# Fitting a minibinder around a phenylalanine on L-threonylcarbamoyladenylate synthase

A phenylalanine sits in a loop of the target, with a second phenylalanine next to it and an arginine close by. The target is L-threonylcarbamoyladenylate synthase, or possibly one domain of it, from an unclassified member of the Parcubacteria group. The binder is an 89-residue miniprotein. All structures and binding effects here are model predictions, and experiments might show otherwise.

Target sequence: MQILKINSSHPPKSVVHKVVEVLEQGGVIVYPTETAYGLGCDATNPQAVEKIYHIKGRKRGRPLPLIVANARMARQYAIMTPLAEKLAKKFWPGPLTLVLKMKNGVRLHGVKQCTAAIRISSHPVARALSHALGKPLIATSANKSGFSVCYGVFCIKKSLQRAFFKVDLVLDAGKLPKQSPSTIVDAQSEKIEILRQGAVDPRSVKLSEKLRPQLF

Starting binder: QDNFFDLSGLSPERQQAFLEVMMMMMEVVYEGPEGDEDGENSRLRLTDAQFDEASARLQEFGRTGSEEAEQAIRDFLTEHFPELVAALQ

Modelled complex:
């Protein structure tokens, strides 16, 4: 496990380039996000995504969260419903994950039932990596399944010590502020469905009272 | 080997074979329901000695891509988990 110290406010282009080379070769990284340290890889690489499941000790289930660099990338991979656009406008960049139907013909791994769980991260490192990679970045928590969320490298090393695959690169941004995970909303239809309560207040996501069917 | 696990030097067929073994291991070696961030889901069904042996065979397969190395990890899974391997048919 290689550890690279990084300035989380302004990641140097040379560091971003090195990390992207690792990602392009199917490598697995740990990197800072606005919620916690993320465990990630190129979401379009099936072998890399399968390494994520082994590292976490996690069978397939709900989609692995993805970070995209911007709204254009989000629309490239997923169908942005009118509800999703409104939620994205209010909460992105930030700790809101939207579950959306994948566009026809896109290849993503770590997904279930042709859906993707995506957000635009507010963390400069996470956004820079997805932008430079030009592809969605897996963004699950950097801990073994069933273990506490990690906000520092010592926790990550302890949590991930027994796996068939190793993390190739850890971007050490120091101790992160303790935060809730992202809130997960199913935004495939015009009906808001909160799948996980996280950093965003569920009442704040009810932008769509005007969209409720019984009003019209 | 504690190095970057880079399969790009293998043929597409050998890369696909490796992926199939990784997926089989996920189903056979991990116990519990489909992945969830709660509780004690996805524990290993392996002793420490079995983990070390499986890891060594998997690393050799990833390094060489050889059919012999593939068969060695598949034989390990069949020997220790014959009913689970059979259930993947």
């Amino acid at each position: 496990m290689q550890i690279l110290k990084i300035n989380s406010s302004h990641p140097p282009k040379s560091v971003v380039h090195k990390v992207v080379e690792v990602l392009e070769q199917g490598g697995v990284i740990v990197y800072p996000t606005e919620t916690a340290y993320g465990l990630g890889c190129d979401a379009t690489n099936p072998q890399a995504v399968e390494k994520i499941y082994h590292i976490k000790g996690r069978k397939r289930g709900r989609p692995l969260p993805l970070i995209v660099a911007n709204a254009r990338m989000a629309r490239q991979y997923a169908i942005m419903t009118p509800l999703a656009e409104k939620l994205a406008k209010k909460f992105w960049p930030g700790p809101l994950t939207l579950v959306l139907k994948m566009k026809n013909g896109v290849r993503l791994h770590g997904v279930k039932q042709c859906t993707a769980a995506i957000r635009i991260s507010s963390h400069p490192v996470a956004r820079a990596l997805s932008h430079a990679l030009g592809k969605p970045l897996i963004a699950t928590s950097a801990n073994k399944s069933g273990f506490s969320v990690c906000y520092g490298v010592f926790c990550i090393k302890k949590s991930l010590q027994r796996a068939f695959f190793k993390v190739d690169l850890v971007l050490d941004a120091g101790k992160l502020p303790k935060q809730s995970p992202s809130t997960i909303v199913d935004a495939q239809s015009e009906k808001i469905e909160i799948l996980r309560q996280g950093a965003v207040d569920p009442r704040s996501v009810k932008l769509s009272e005007k969209l409720r069917p019984q009003l019209f | 080997q504690d190095n970057f696990f880079d399969l790009s030097g293998l043929s597409p067929e050998r890369q696909q074979a490796f992926l199939e073994v990784m997926m089989m291991m996920m189903e056979v070696v991990y116990e519990g329901p489909e992945g969830d961030e709660d509780g004690e889901n996805s524990r290993l069904r392996l002793t420490d000695a079995q983990f070390d042996e499986a890891s060594a065979r998997l690393q050799e397969f990833g390094r060489t891509g050889s059919e012999e190395a593939e068969q060695a990890i598949r034989d390990f899974l069949t020997e220790h988990f014959p009913e689970l391997v059979a259930a993947l048919q």

That phenylalanine is the target's Phe164, and both the first and second helices of the binder lie against it. The first helix also runs along a target helix bearing Gln47, Glu50 and His54, and reaches a basic loop containing Arg58 and Lys59. Every swap is made in the binder, and each mutant is compared with the current lead, initially the starting design.

## Leu19His

Leu19, in the first helix, rests against the target's Pro46, Gln47 and Glu50. What does histidine do here?

Prediction: Binding is much weaker, and the mutant finds no reliable placement on the target. A polar, flat ring is probably a poor substitute for leucine against proline and the carbon stems of the other side chains. The starting design stays.

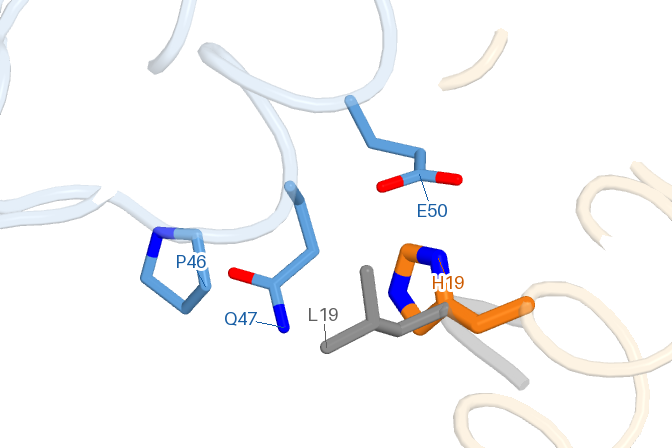
Leu19His beside target Pro46, Gln47 and Glu50, with the old side chain gray, the new one orange and target residues blue. Each close-up shows one of several predicted models, with close polar atoms joined by dashes; only those that persist from model to model count as bonds in the text.

## Met26Arg

Met26, in the first helix, lies against the target's Tyr53, His54, Arg58 and Lys59. How does arginine compare?

Prediction: Binding is improved, and this mutant becomes the current lead. Arg26 keeps those contacts, adds a salt bridge to target Glu50 and hydrogen-bonds to the backbone of target Lys59. Its long stem apparently does methionine's packing job while its charged tip reaches polar partners.

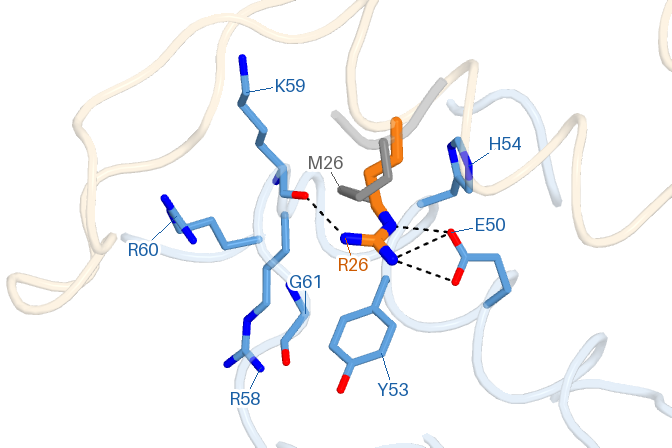
Met26Arg with target Glu50, Tyr53, His54, Arg58 and Lys59.

## Asn3His/Tyr30Asn

Both positions lie in loops. Asn3 hydrogen-bonds to the backbone of target Gln25. Tyr30 hydrogen-bonds to target His54, including its backbone, and leans on His54, Gly57 and Lys59. What follows from changing both?

Prediction: Binding is sharply reduced, with no dependable docked structure, so the pair is dropped. Asparagine lacks tyrosine's reach and broad face, and histidine may not reproduce the bond made by Asn3. Either swap could be responsible.

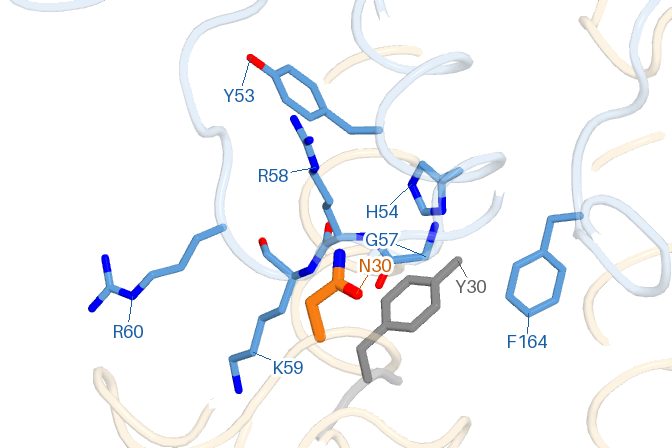
Tyr30Asn, overlaid on the earlier design's pose, near target His54, Gly57 and Lys59.

## Gln16His

Gln16, in the first helix, only grazes target Gln47. Does histidine make a difference?

Prediction: Binding is essentially unchanged, and the current lead stays. His16 makes the same glancing contact, suggesting a peripheral position. A salt bridge from binder Asp52 to target Arg162 disappears at no evident cost.

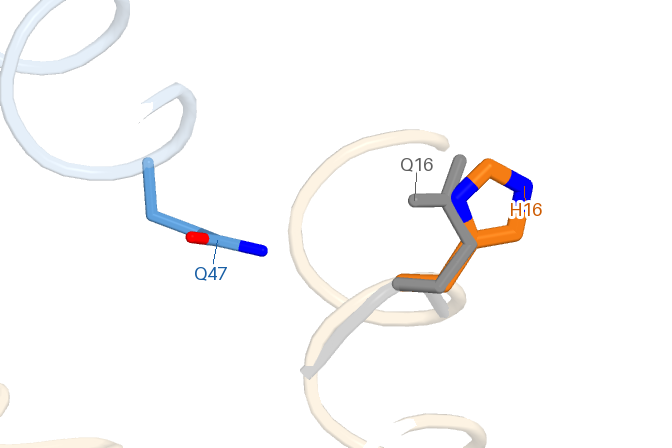
Gln16His next to target Gln47.

## Phe51Val/Leu58Val

In the second helix, Phe51 covers the target's Arg162, Ala163 and Phe164, while Leu58 meets Phe164 and Phe165. How do two valines fare?

Prediction: This mutant is expected to be a weaker binder and is set aside. Of those target partners, Val51 retains only Phe164 and Val58 only Phe165. Shorter side chains probably cover the aromatic patch less fully, and valine also favors helices less. The two contributions cannot be separated.

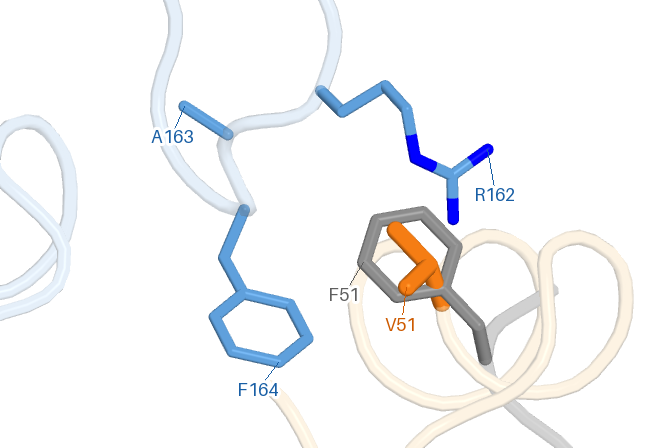
Phe51Val with target Arg162, Ala163 and Phe164.

## Met23Lys

Met23, in the first helix, touches target Glu50. What is the effect of placing lysine there?

Prediction: Binding stays about level, so Met23 is retained. Lys23 lies against Glu50 without forming a salt bridge. Bringing opposite charges near each other does not guarantee that they pair, and a long flexible chain seems to suffice here.

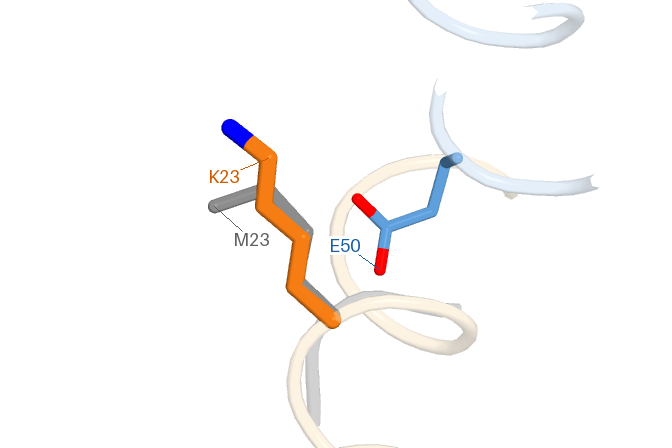
Met23Lys alongside target Glu50.

## Asp2Tyr/Tyr30Trp

Asp2, in the opening loop, brushes target Asp168. Tyr30 bonds to target His54 and contacts Gly57 and Lys59. What happens with bulkier aromatics at both positions?

Prediction: The mutant is inferior by the score and is not kept. Tyr2 gains a hydrogen bond to target Lys18 and packs against Lys18 and Val22. Trp30 still meets target Gly57 and Lys59 but loses His54 altogether. Losing tyrosine's hydrogen bonds plausibly outweighs the gains, although neither swap is tested alone.

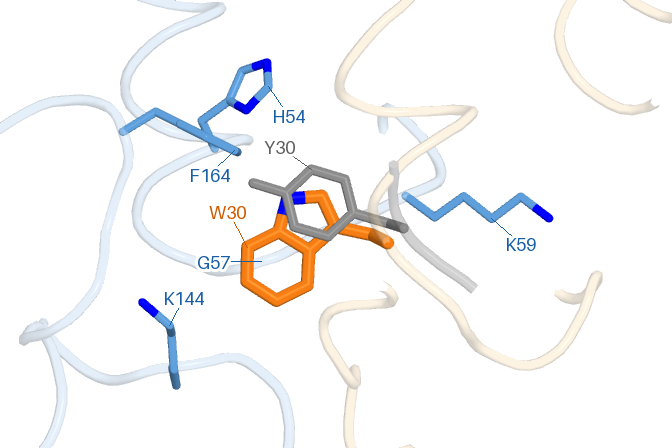
Tyr30Trp among target His54, Gly57 and Lys59.

## Asp2Leu/Phe4His

Asp2 makes only slight contact with target Asp168. Phe4, in the same loop, rests on target Phe165 and Lys166 and forms a backbone hydrogen bond with Asp168. How does this pair perform?

Prediction: Binding is weaker, leaving the current lead in place. Leu2 finds no lasting partner, and His4 simply lies against target Asp168, without the earlier packing or bond. The more polar ring may suit Phe165 less well, though the change at position 2 could also contribute.

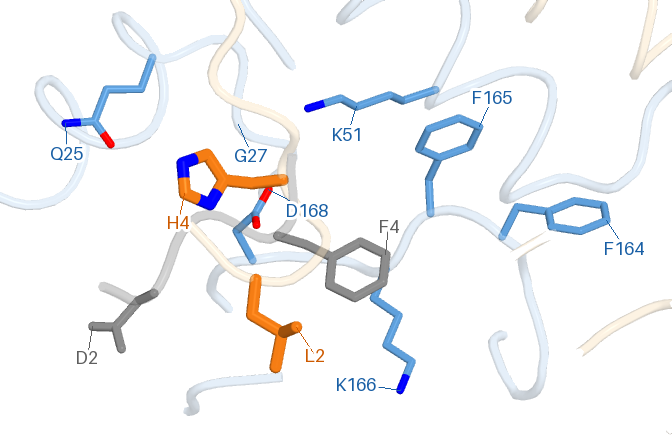
Phe4His and Asp2Leu near target Phe165, Lys166 and Asp168.

## Asp2Pro/Leu19Ile

Asp2 skims target Asp168, and Leu19 sits against target Pro46, Gln47 and Glu50. What do proline and isoleucine bring?

Prediction: Binding is reduced, and neither swap is carried forward. Pro2 has no stable target contact. Ile19 keeps Pro46 and Gln47 but misses Glu50, and binder Gln15 loses its backbone hydrogen bond to target Gln47. Together with the histidine result, this suggests that position 19 needs leucine's shape as well as its hydrophobicity, but the proline may share the blame.

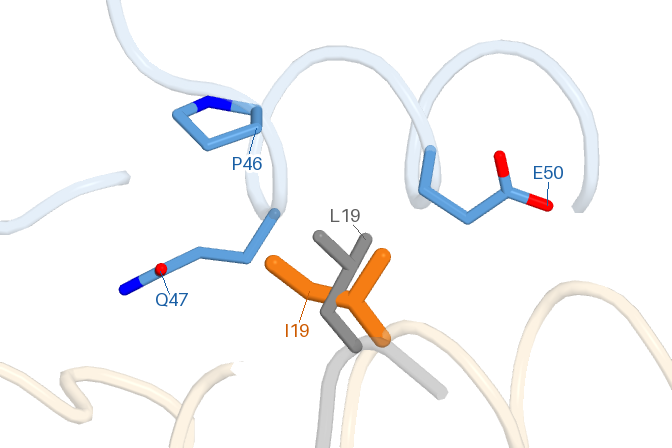
Leu19Ile with target Pro46, Gln47 and Glu50.

## Asn3Tyr

Asn3 hydrogen-bonds to the backbone of target Gln25. How does the design respond to tyrosine?

Prediction: The mutant is far inferior by the score, has no trustworthy binding arrangement, and is discarded. A compact amide may fit this loop in a way that rings do not. Position 3 could therefore account for the Asn3His/Tyr30Asn result too, although one hydrogen bond hardly explains so large an effect.

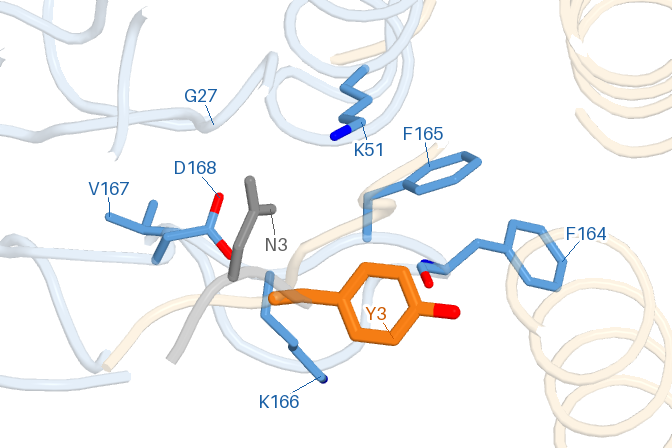
Asn3Tyr, overlaid on the earlier design's pose, near target Phe165, Lys166 and Asp168.

## Glu34Gln/Ala54Ser

Glu34, in a loop, packs against target Arg60 and forms a salt bridge with it. Ala54, in the second helix, touches target Phe164. What comes of these swaps?

Prediction: Binding is greatly reduced, and the complex cannot be modelled with confidence. The current lead stays. Glutamine removes the charge needed for the bridge, while serine puts a hydroxyl beside a nonpolar ring. Either or both may matter.

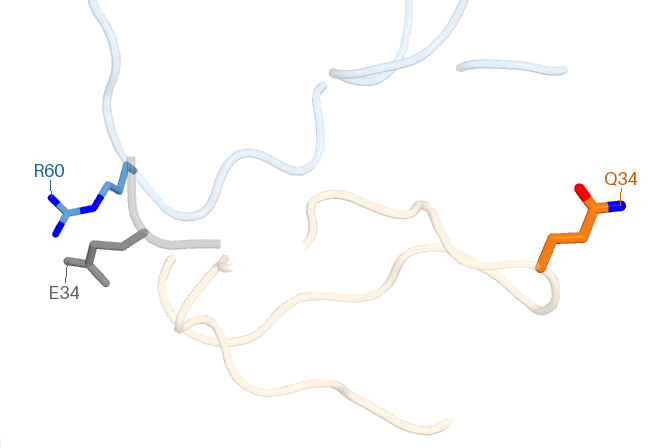
Glu34Gln, overlaid on the earlier design's pose, beside target Arg60.

## Gly32Pro/Ala54Leu

Gly32, in the loop after the first helix, has no persistent target contact, and Ala54 touches target Phe164. What do proline and leucine do here?

Prediction: Binding is stronger, and both swaps join Arg26 in the current lead. Leu54 packs against target Phe164, Pro32 just grazes target Lys59, and binder Met25 gains contact with target His54. Leucine may cover the ring more fully and proline may stiffen the loop, but neither can be credited alone.

The bridge from binder Glu34 to target Arg60 is lost, so it appears dispensable. That casts some suspicion on the serine in Glu34Gln/Ala54Ser.

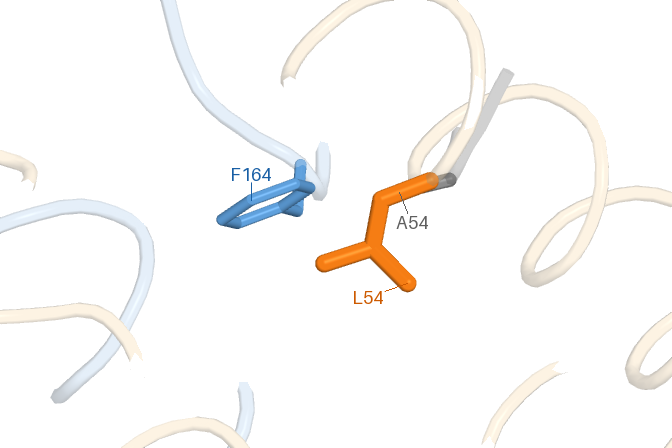
Ala54Leu against target Phe164.

## Leu7Ile/Tyr30His

Leu7, in the opening loop, contacts target Gln47. Tyr30 still bonds to target His54 and lies against Gly57 and Lys59. How do isoleucine and histidine compare?

Prediction: A much weaker binder is expected, with no convincing position on the target, and the swaps are dropped. Histidine probably cannot reach as far as tyrosine's hydroxyl. Every replacement of Tyr30 loses ground, but each comes with a second swap, so the case remains indirect.

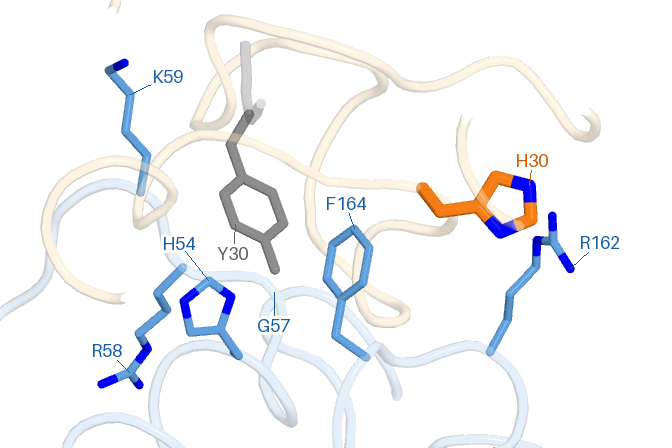
Tyr30His, overlaid on the earlier design's pose, near target His54, Gly57 and Lys59.

## Glu37Phe

In the current lead, loop residue Glu37 holds no consistent contact with the target. What does phenylalanine change?

Prediction: Binding is weaker, so Glu37 stays. Phe37 only brushes target Arg62. Meanwhile, binder Glu27 and Tyr30 lose their contacts with target Lys59, and binder Leu44 leaves target Phe164. The ring may disturb the loop, or the lost negative charge may matter near this basic surface.

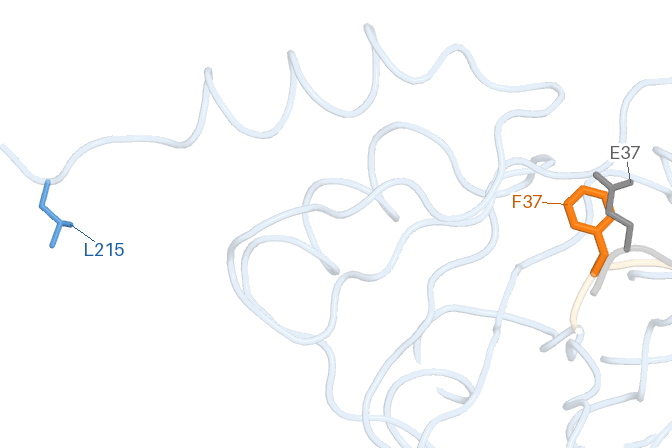
Glu37Phe with target Leu215.

## Met22Gln/Ser42Gly

Met22, in the first helix, lies against target Gln47, Glu50 and Phe165 and makes a backbone hydrogen bond to His54. Loop residue Ser42 lightly touches target Gly57 and Lys59. What results from swapping both?

Prediction: Binding is far weaker, no reliable complex emerges, and the current lead is kept. A polar amide in methionine's central position is a plausible cause, though glycine could also loosen the loop.

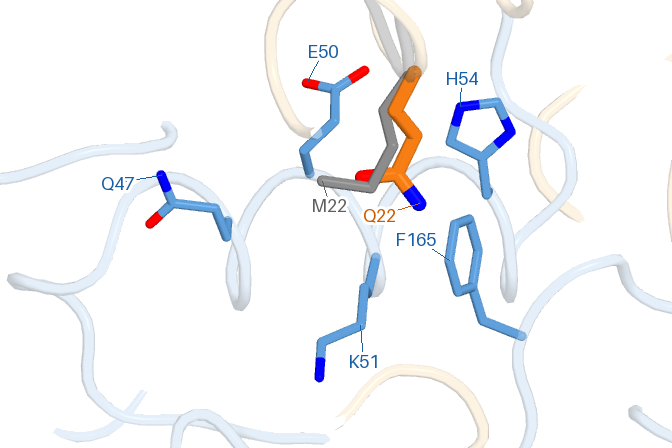
Met22Gln, overlaid on the earlier design's pose, among target Gln47, Glu50, His54 and Phe165.

## What this target wants from a binder

The best design carries Met26Arg/Gly32Pro/Ala54Leu. Its predicted binding is much stronger than that of the starting design, and its interface is modelled with confidence.

Final binder: QDNFFDLSGLSPERQQAFLEVMMMMREVVYEPPEGDEDGENSRLRLTDAQFDELSARLQEFGRTGSEEAEQAIRDFLTEHFPELVAALQ

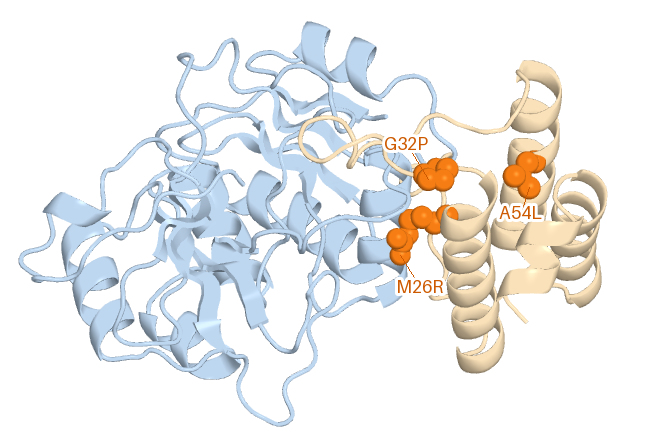
The final complex, with the target pale blue, the binder pale orange and the side chains that differ from the start as orange spheres.

The predictions favor generous hydrophobic cover for the target's paired phenylalanines. Binder Met25, Val29, Leu44, Leu46, Phe51, Leu54 and Leu58 surround Phe164, while Phe5, Phe18, Met22 and Leu58 meet Phe165. Along the target helix, they favor leucine at binder position 19 and, less certainly, methionine at 22.

Polar groups are favored where they reach specific partners. Binder Arg26 links target Glu50 to the backbone of Lys59, and binder Tyr30 appears well suited to bonding with target His54. Positions 16 and 23 tolerate the swaps tried, without predicted gain.

The predictions argue against histidine at binder position 19, tyrosine at 3 and phenylalanine at 37. On the less direct evidence of paired swaps, they also discourage replacing Tyr30 and making the side chains around the target's Phe164 and Phe165 smaller or more polar.